# Substitutions in a minibinder against the tellurite resistance protein TerB

Target, TerB from the Bacteroidota/Chlorobiota group: MGLFEKLKNTIEPSELKRKKSHLKNLFSIAMSDGRLENEEFEFMLSVGNKLYLDSSVVQHVIQFPDDITFYIPTHDREKLDQIYDCVCMALIDGEINDREISTCKLIAVKLGFRPVIIDKMVDQIIRSILKGISSDIALSMILKEI

Starting binder, 84 residues: DEEEERDRRARRFERLILRRLERKLRDLEAAKAAGDDEGVARLVERAERVVPIGKYLFFINFGRDEEEAERFDRFAESLFSGVD

The two are predicted to dock like this:
Amino acid sequence: MGLFEKLKNTIEPSELKRKKSHLKNLFSIAMSDGRLENEEFEFMLSVGNKLYLDSSVVQHVIQFPDDITFYIPTHDREKLDQIYDCVCMALIDGEINDREISTCKLIAVKLGFRPVIIDKMVDQIIRSILKGISSDIALSMILKEI
Amino acid sequence: DEEEERDRRARRFERLILRRLERKLRDLEAAKAAGDDEGVARLVERAERVVPIGKYLFFINFGRDEEEAERFDRFAESLFSGVD
Repeated sequence: MGLFEKLKNTIEPSELKRKKSHLKNLFSIAMSDGRLENEEFEFMLSVGNKLYLDSSVVQHVIQFPDDITFYIPTHDREKLDQIYDCVCMALIDGEINDREISTCKLIAVKLGFRPVIIDKMVDQIIRSILKGISSDIALSMILKEI
Repeated sequence: DEEEERDRRARRFERLILRRLERKLRDLEAAKAAGDDEGVARLVERAERVVPIGKYLFFINFGRDEEEAERFDRFAESLFSGVD
């Protein structure tokens, strides 16, 4: 590890840690069957772009996932944004994959959502995505119910 | 220049969505040839799901720019004009 990387790790803000944690969660979903397909990689780059991250950060998360620790956001809306992206990753090829959906639900448990609401929450996210409802509208409605 | 880079990213996402749909359509043709009516129904449903996911990908790369959202809507409409 070079001097520049050591400095980044020492002074890295919590915002960047949350963003890297989110990318690692996406990577875990993509790798549920043991490989990262091109479409999954492009989705991770797209999420990185949304988060104002250089592509080198996304590539680092993919190459060294064990360097990335799980970090729980402070606000429920950010937690929901992360789950929304995880569900999008699970649906990226148009097939509903039970293993990847189960991984999304496990991430929701780790983010602190109560297990009793997770099935309904994830199902509502899936339906919203497939109906083309904007993420802002869908998540605002879900946030009011939880 | 920023506008040219934005256009290149938009075309890349459009090609990604097109490749996914073309793959699903080839699978659909194979299911029709095999007489698998239930498989045809499932494959049609899966192909229709690709567009909403592509719309989200387009939105997160280009933000809430109304002109770019209209561009994606026109692209998505053109993909389904010959499916029916």

The site on TerB combines helical surfaces, including Glu39, Phe43, Ser46, Val47, Lys50, Cys88, Ile129 and Leu130, with loops spanning Ile92 to Ile96 and Gly132 to Ser134. All structures and binding outcomes are computed predictions, untested by experiment. Each trial alters the binder and is compared with the baseline, the best design so far.

## Trial 1: p.Leu57Ile and p.Ile60Lys

Both substitutions lie in helix 2 of the starting binder, which has no reliable pose from which to read contacts. The pair is likely a setback. The variant cannot be placed reliably either, leaving the result unexplained.

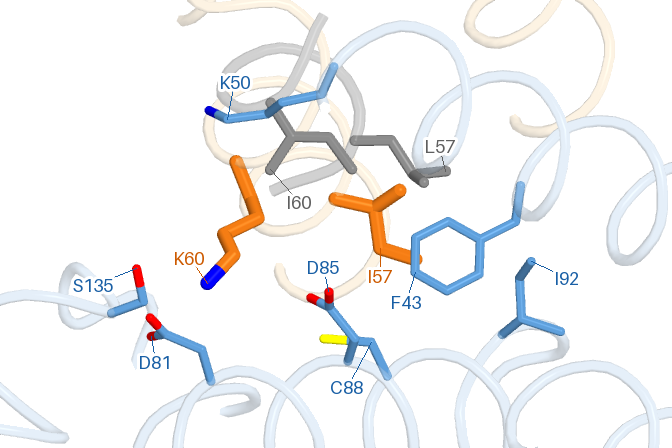
p.Leu57Ile and p.Ile60Lys, with old side chains gray, new ones orange and target residues, including Phe43, Lys50 and Asp85, blue. Only one of the repeated predictions is pictured each time, with dashes for its possible hydrogen bonds; the text counts only contacts that most of the models share.

## Trial 2: p.Phe13Tyr and p.Asn61Asp

These add a hydroxyl to helix 1 and a negative charge to helix 2, again without known contacts. Together they are predicted to weaken binding. The pose stays uncertain, and the starting design remains the baseline.

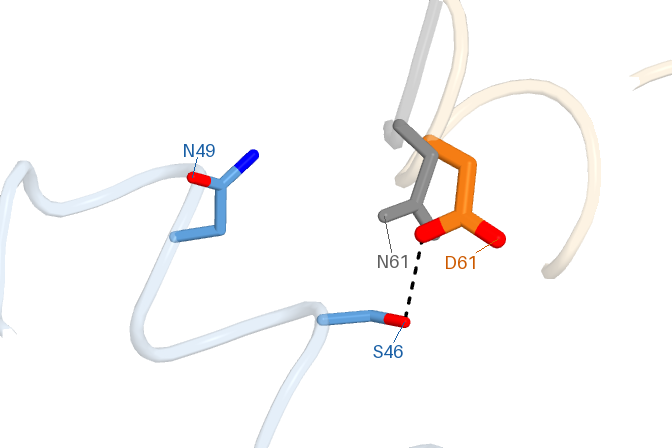
p.Asn61Asp with target Ser46 and Asn49.

## Trial 3: p.Arg12Gly and p.Pro52Ala

Helix 1 loses an arginine and helix 2 a proline, neither with defined contacts. Predicted binding improves, and both substitutions are carried forward. The binder now has a credible pose, with Ala52 against target Ile129 and Gly12 making no stable contact. Alanine restores the backbone NH that proline lacks and may steady helix 2, though this trial cannot divide the credit.

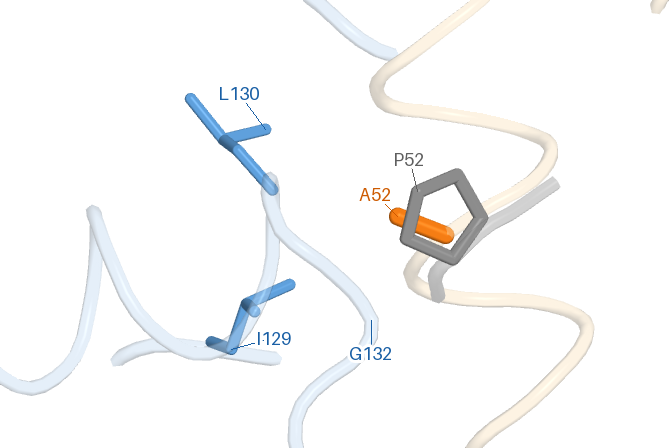
p.Pro52Ala with target Ile129, Leu130 and Gly132.

## Trial 4: p.Ile60Lys

Binder Ile60, in helix 2, rests against target Ser46, Val47 and Lys50. Lysine here is likely a major setback. The binder no longer docks reliably, plausibly because a positive charge replaces hydrophobic packing beside the target's own lysine.

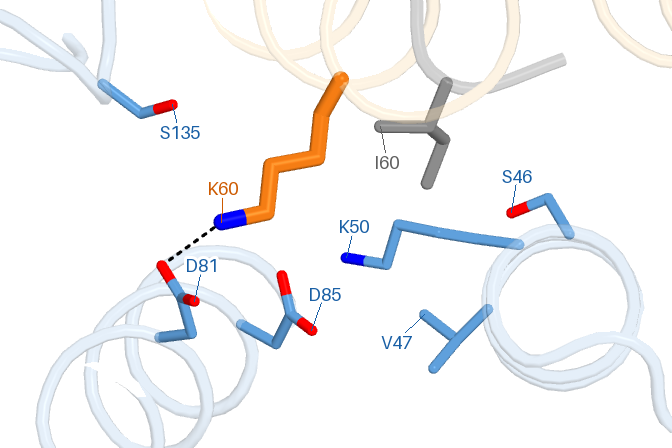
p.Ile60Lys with target Ser46, Val47, Lys50 and Asp85.

## Trial 5: p.Arg6Thr

Binder Arg6, early in helix 1, has no persistent contact with TerB. The substitution is predicted to leave binding about as it is, and is not kept. Threonine likewise has no steady partner, consistent with a position outside the interface.

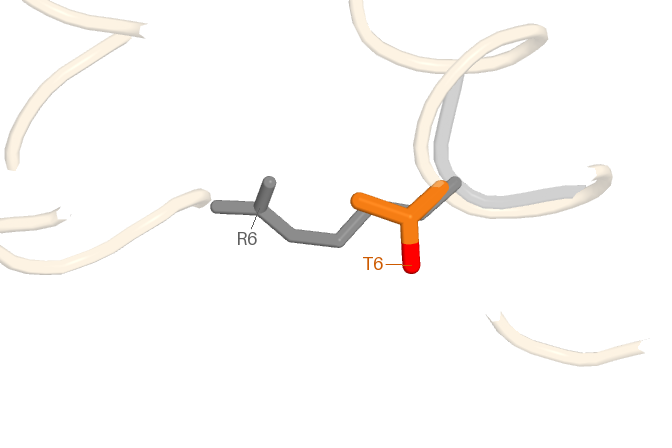
p.Arg6Thr, with no target residue near enough to draw.

## Trial 6: p.Arg49Thr

Binder Arg49, in helix 2, hydrogen-bonds to the backbone of target Gly94 and lies against Gly94, Ile96 and Leu130. Modelled binding remains comparable with threonine, and the baseline stands. Thr49 retains only the packing with target Gly94 and Leu130, while binder Ile53 loses target Ile92. The hydrogen bond thus appears dispensable.

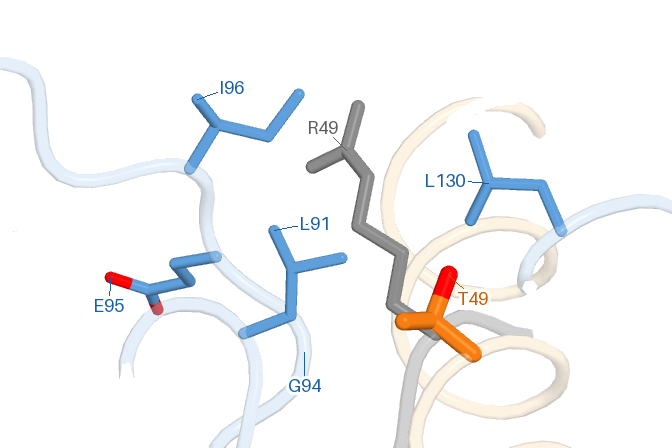
p.Arg49Thr with target Gly94, Ile96 and Leu130.

## Trial 7: p.Leu16Asn and p.Ile60His

Binder Leu16, in helix 1, touches target Glu42, while binder Ile60 covers target Ser46, Val47 and Lys50. Making both more polar is likely a severe setback. No dependable pose remains. Lost hydrophobic packing at either position could be responsible.

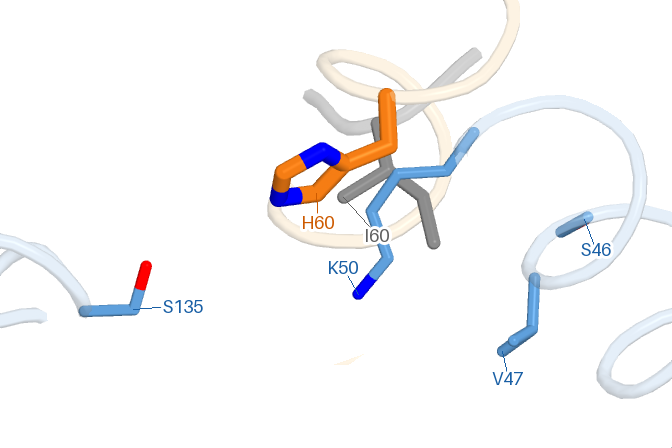
p.Ile60His with target Ser46, Val47, Lys50 and Ser135.

## Trial 8: p.Arg20Met and p.Ile60Asn

Binder Arg20, in helix 1, forms a salt bridge with target Glu39, and binder Ile60 occupies the patch around target Val47. Replacing both is predicted to weaken binding greatly. Docking becomes uncertain, perhaps because methionine cannot form the salt bridge and asparagine offers little nonpolar surface.

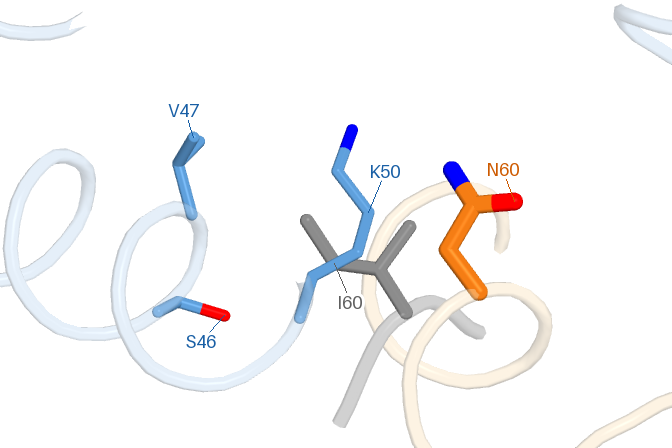
p.Ile60Asn with target Ser46, Val47 and Lys50.

## Trial 9: p.Arg49Tyr

An aromatic ring replaces the binder arginine that reaches target Gly94, Ile96 and Leu130. Predicted binding deteriorates, and the complex loses its well-defined pose. Since threonine is tolerated here, the ring's rigid bulk is a likelier cause than the missing charge or hydrogen bond.

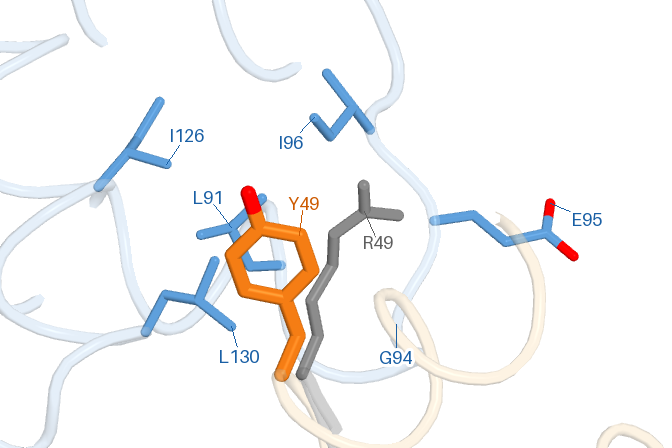
p.Arg49Tyr with target Leu91, Gly94, Ile96 and Leu130.

## Trial 10: p.Arg20Lys and p.Arg46Gln

Binder Arg20 pairs with target Glu39, while binder Arg46, in helix 2, lies along target Gly94 and Glu95, forming a salt bridge with the latter. The change is likely neutral and is not kept. Lys20 preserves its salt bridge and also touches target Asp93, whereas Gln46 keeps the packing alone. The charge at position 46 may therefore matter little.

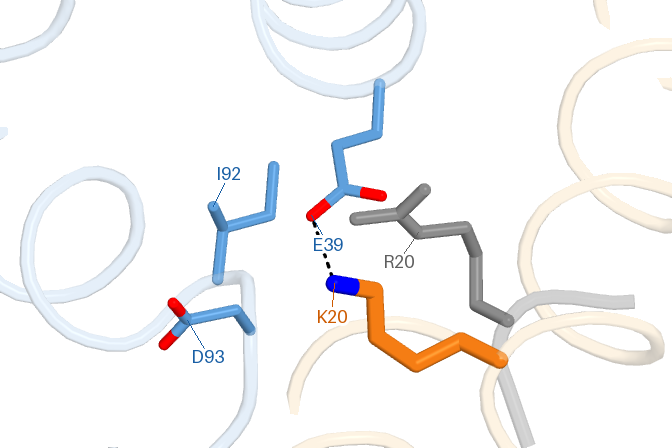
p.Arg20Lys with target Glu39, Ile92 and Asp93.

## Trial 11: p.Ala52Pro

Proline returns where binder Ala52 meets target Ile129. The reversal is predicted to weaken binding. Pro52 touches target Leu130 instead, and binder Val50 and Ile53 lose target Asp93 and Cys88, respectively. This isolates a benefit of alanine, probably a more regular helix. A pose survives, unlike at the start, suggesting that binder Gly12 also contributes.

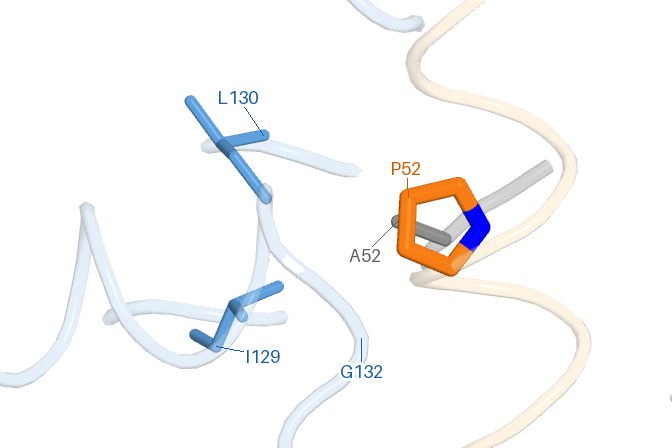
p.Ala52Pro with target Ile129, Leu130 and Gly132.

## Trial 12: p.Ile53Trp and p.Ile60Arg

In helix 2, binder Ile53 nestles among target Cys88, Leu91, Ile92 and Ile129, and binder Ile60 adjoins target Ser46, Val47 and Lys50. Computed binding deteriorates sharply, with no trustworthy pose. Tryptophan may overfill the hydrophobic pocket, or arginine may be repelled by target Lys50.

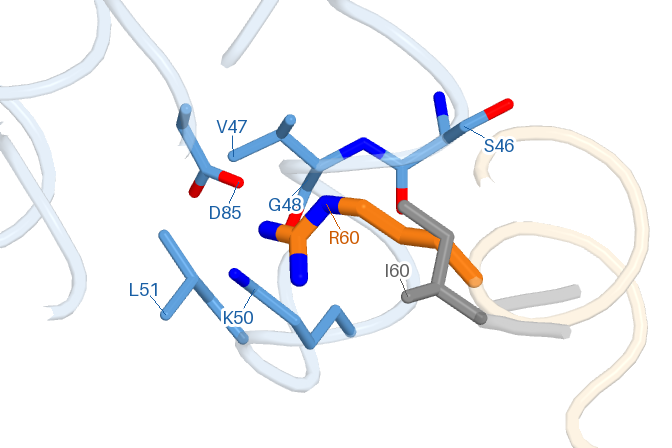
p.Ile60Arg, with the variant laid onto the earlier design's pose, near target Ser46, Val47 and Lys50.

## Trial 13: p.Ala52Leu and p.Ile60Leu

Leucines replace binder Ala52, which faces target Ile129, and binder Ile60, on the patch around target Val47. The pair is likely a large setback. The binder cannot be placed with confidence although both positions stay nonpolar, which suggests excess bulk at 52, unsuitable branching at 60, or both.

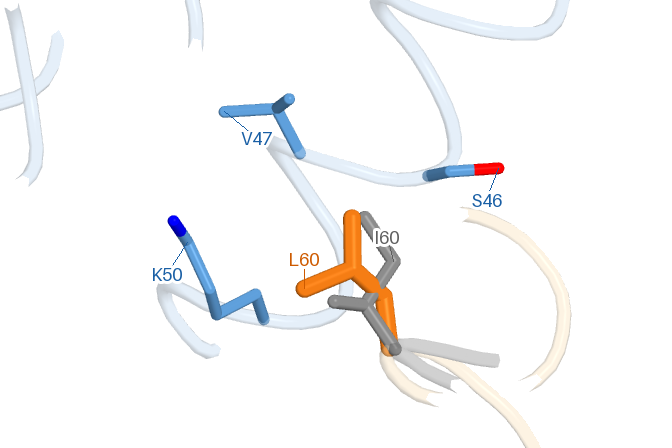
p.Ile60Leu with target Ser46, Val47 and Lys50.

## Trial 14: p.Arg64Trp

Binder Arg64 sits in the loop after helix 2 without a lasting target contact. Tryptophan is predicted to strengthen binding and joins the baseline. Its ring lies against target Ile133 and Ser134, probably extending the buried surface. Binder Ala52 also gains target Leu130, and binder Lys55 gains a hydrogen bond to the backbone of target Gly132.

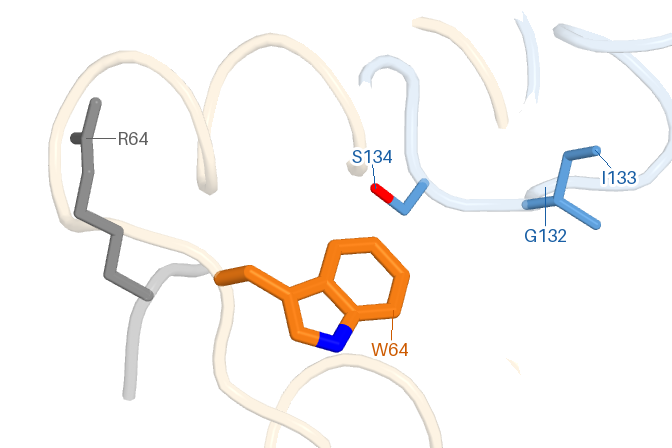
p.Arg64Trp, with the old binder laid onto the new pose, near target Gly132, Ile133 and Ser134.

## Trial 15: p.Arg6Thr

This substitution recurs on the baseline containing Trp64, where binder Arg6 still lacks a steady target partner. Predicted binding improves, and Thr6 is retained. It makes no stable contact either, so contacts do not explain why a previously neutral change now helps.

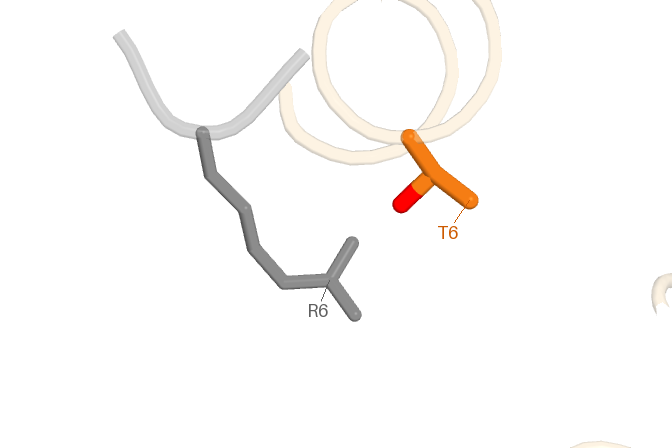
p.Arg6Thr, with the old binder laid onto the new pose and no target residue near enough to draw.

## Trial 16: p.Arg9Ile

Binder Arg9, in helix 1, does not consistently touch TerB. Isoleucine here is likely a setback and is dropped. It has no steady target contact either, so any cause is probably indirect, such as a less stable helix.

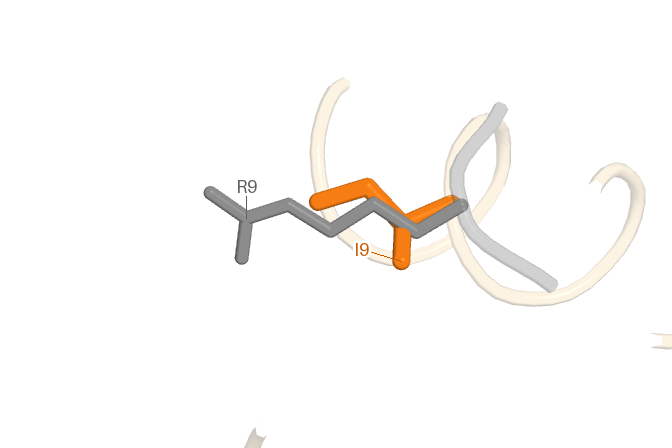
p.Arg9Ile, with no target residue within drawing range.

## Trial 17: p.Leu16Ala and p.Arg46Glu

Binder Leu16 now only grazes target Glu42, while binder Arg46 touches target Gly94 and forms a salt bridge with Glu95. Together the substitutions are predicted to strengthen binding, and both are kept. Ala16 has no stable contact, and Glu46 keeps the packing despite the like charge of target Glu95. Binder Lys24 gains a salt bridge to target Glu95, while binder Arg20 loses one to target Glu42. The new pairing may offset the repulsion, but neither substitution can be credited alone.

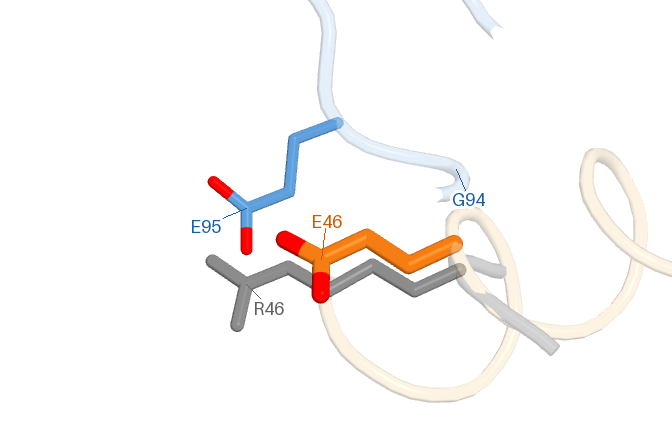
p.Arg46Glu with target Gly94 and Glu95.

## The final design

The best design comes from trial 17 and carries p.Arg6Thr, p.Arg12Gly, p.Leu16Ala, p.Arg46Glu, p.Pro52Ala and p.Arg64Trp. Its interface is confidently modelled, and it is predicted to bind far better than the starting design.

Final binder: DEEEETDRRARGFERAILRRLERKLRDLEAAKAAGDDEGVARLVEEAERVVAIGKYLFFINFGWDEEEAERFDRFAESLFSGVD

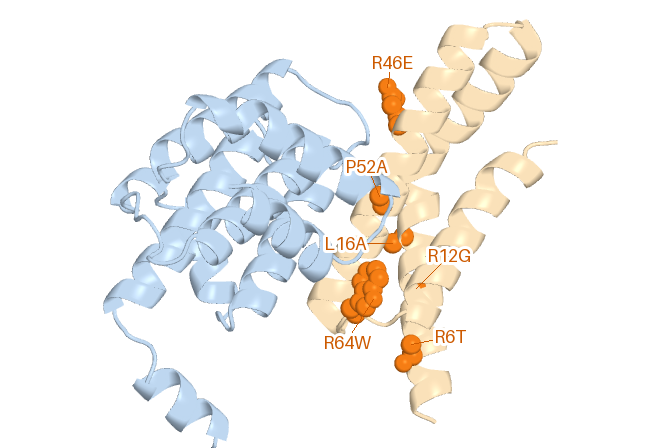
The final complex, with TerB pale blue, the binder pale orange and side chains that differ from the start as orange spheres.

## What TerB favors in a binder

The predictions favor a largely hydrophobic face on binder helix 2. Ile53 fits against target Cys88, Leu91 and Ile92, Ile60 against target Ser46, Val47 and Lys50, and a small, helix-forming Ala52 against target Ile129. Binder Tyr56 and Leu57 meet target Phe43, and the tyrosine, never varied, also hydrogen-bonds to target Lys50 and Asp85. A tryptophan at loop position 64 extends this surface to target Ile133 and Ser134.

Polar residues border this face in the model. Binder Arg20, Lys24, Arg49 and Lys55 hydrogen-bond to the target backbone at Ile92, Asp93, Gly94 and Gly132, respectively, and binder Asn61 bonds to target Ser46. Parts of this rim appear adaptable: position 49 accepts threonine and, in paired substitutions, 20 accepts lysine and 46 glutamine or glutamate.

The predictions disfavor proline at 52, tyrosine at 49, isoleucine at 9 and lysine at 60. Bulkier residues at 52 and 53 are also suspect, though tested only alongside changes at 60. Every variant lacking binder Ile60 fares worse, and although only lysine is tested alone, the predictions favor keeping that isoleucine.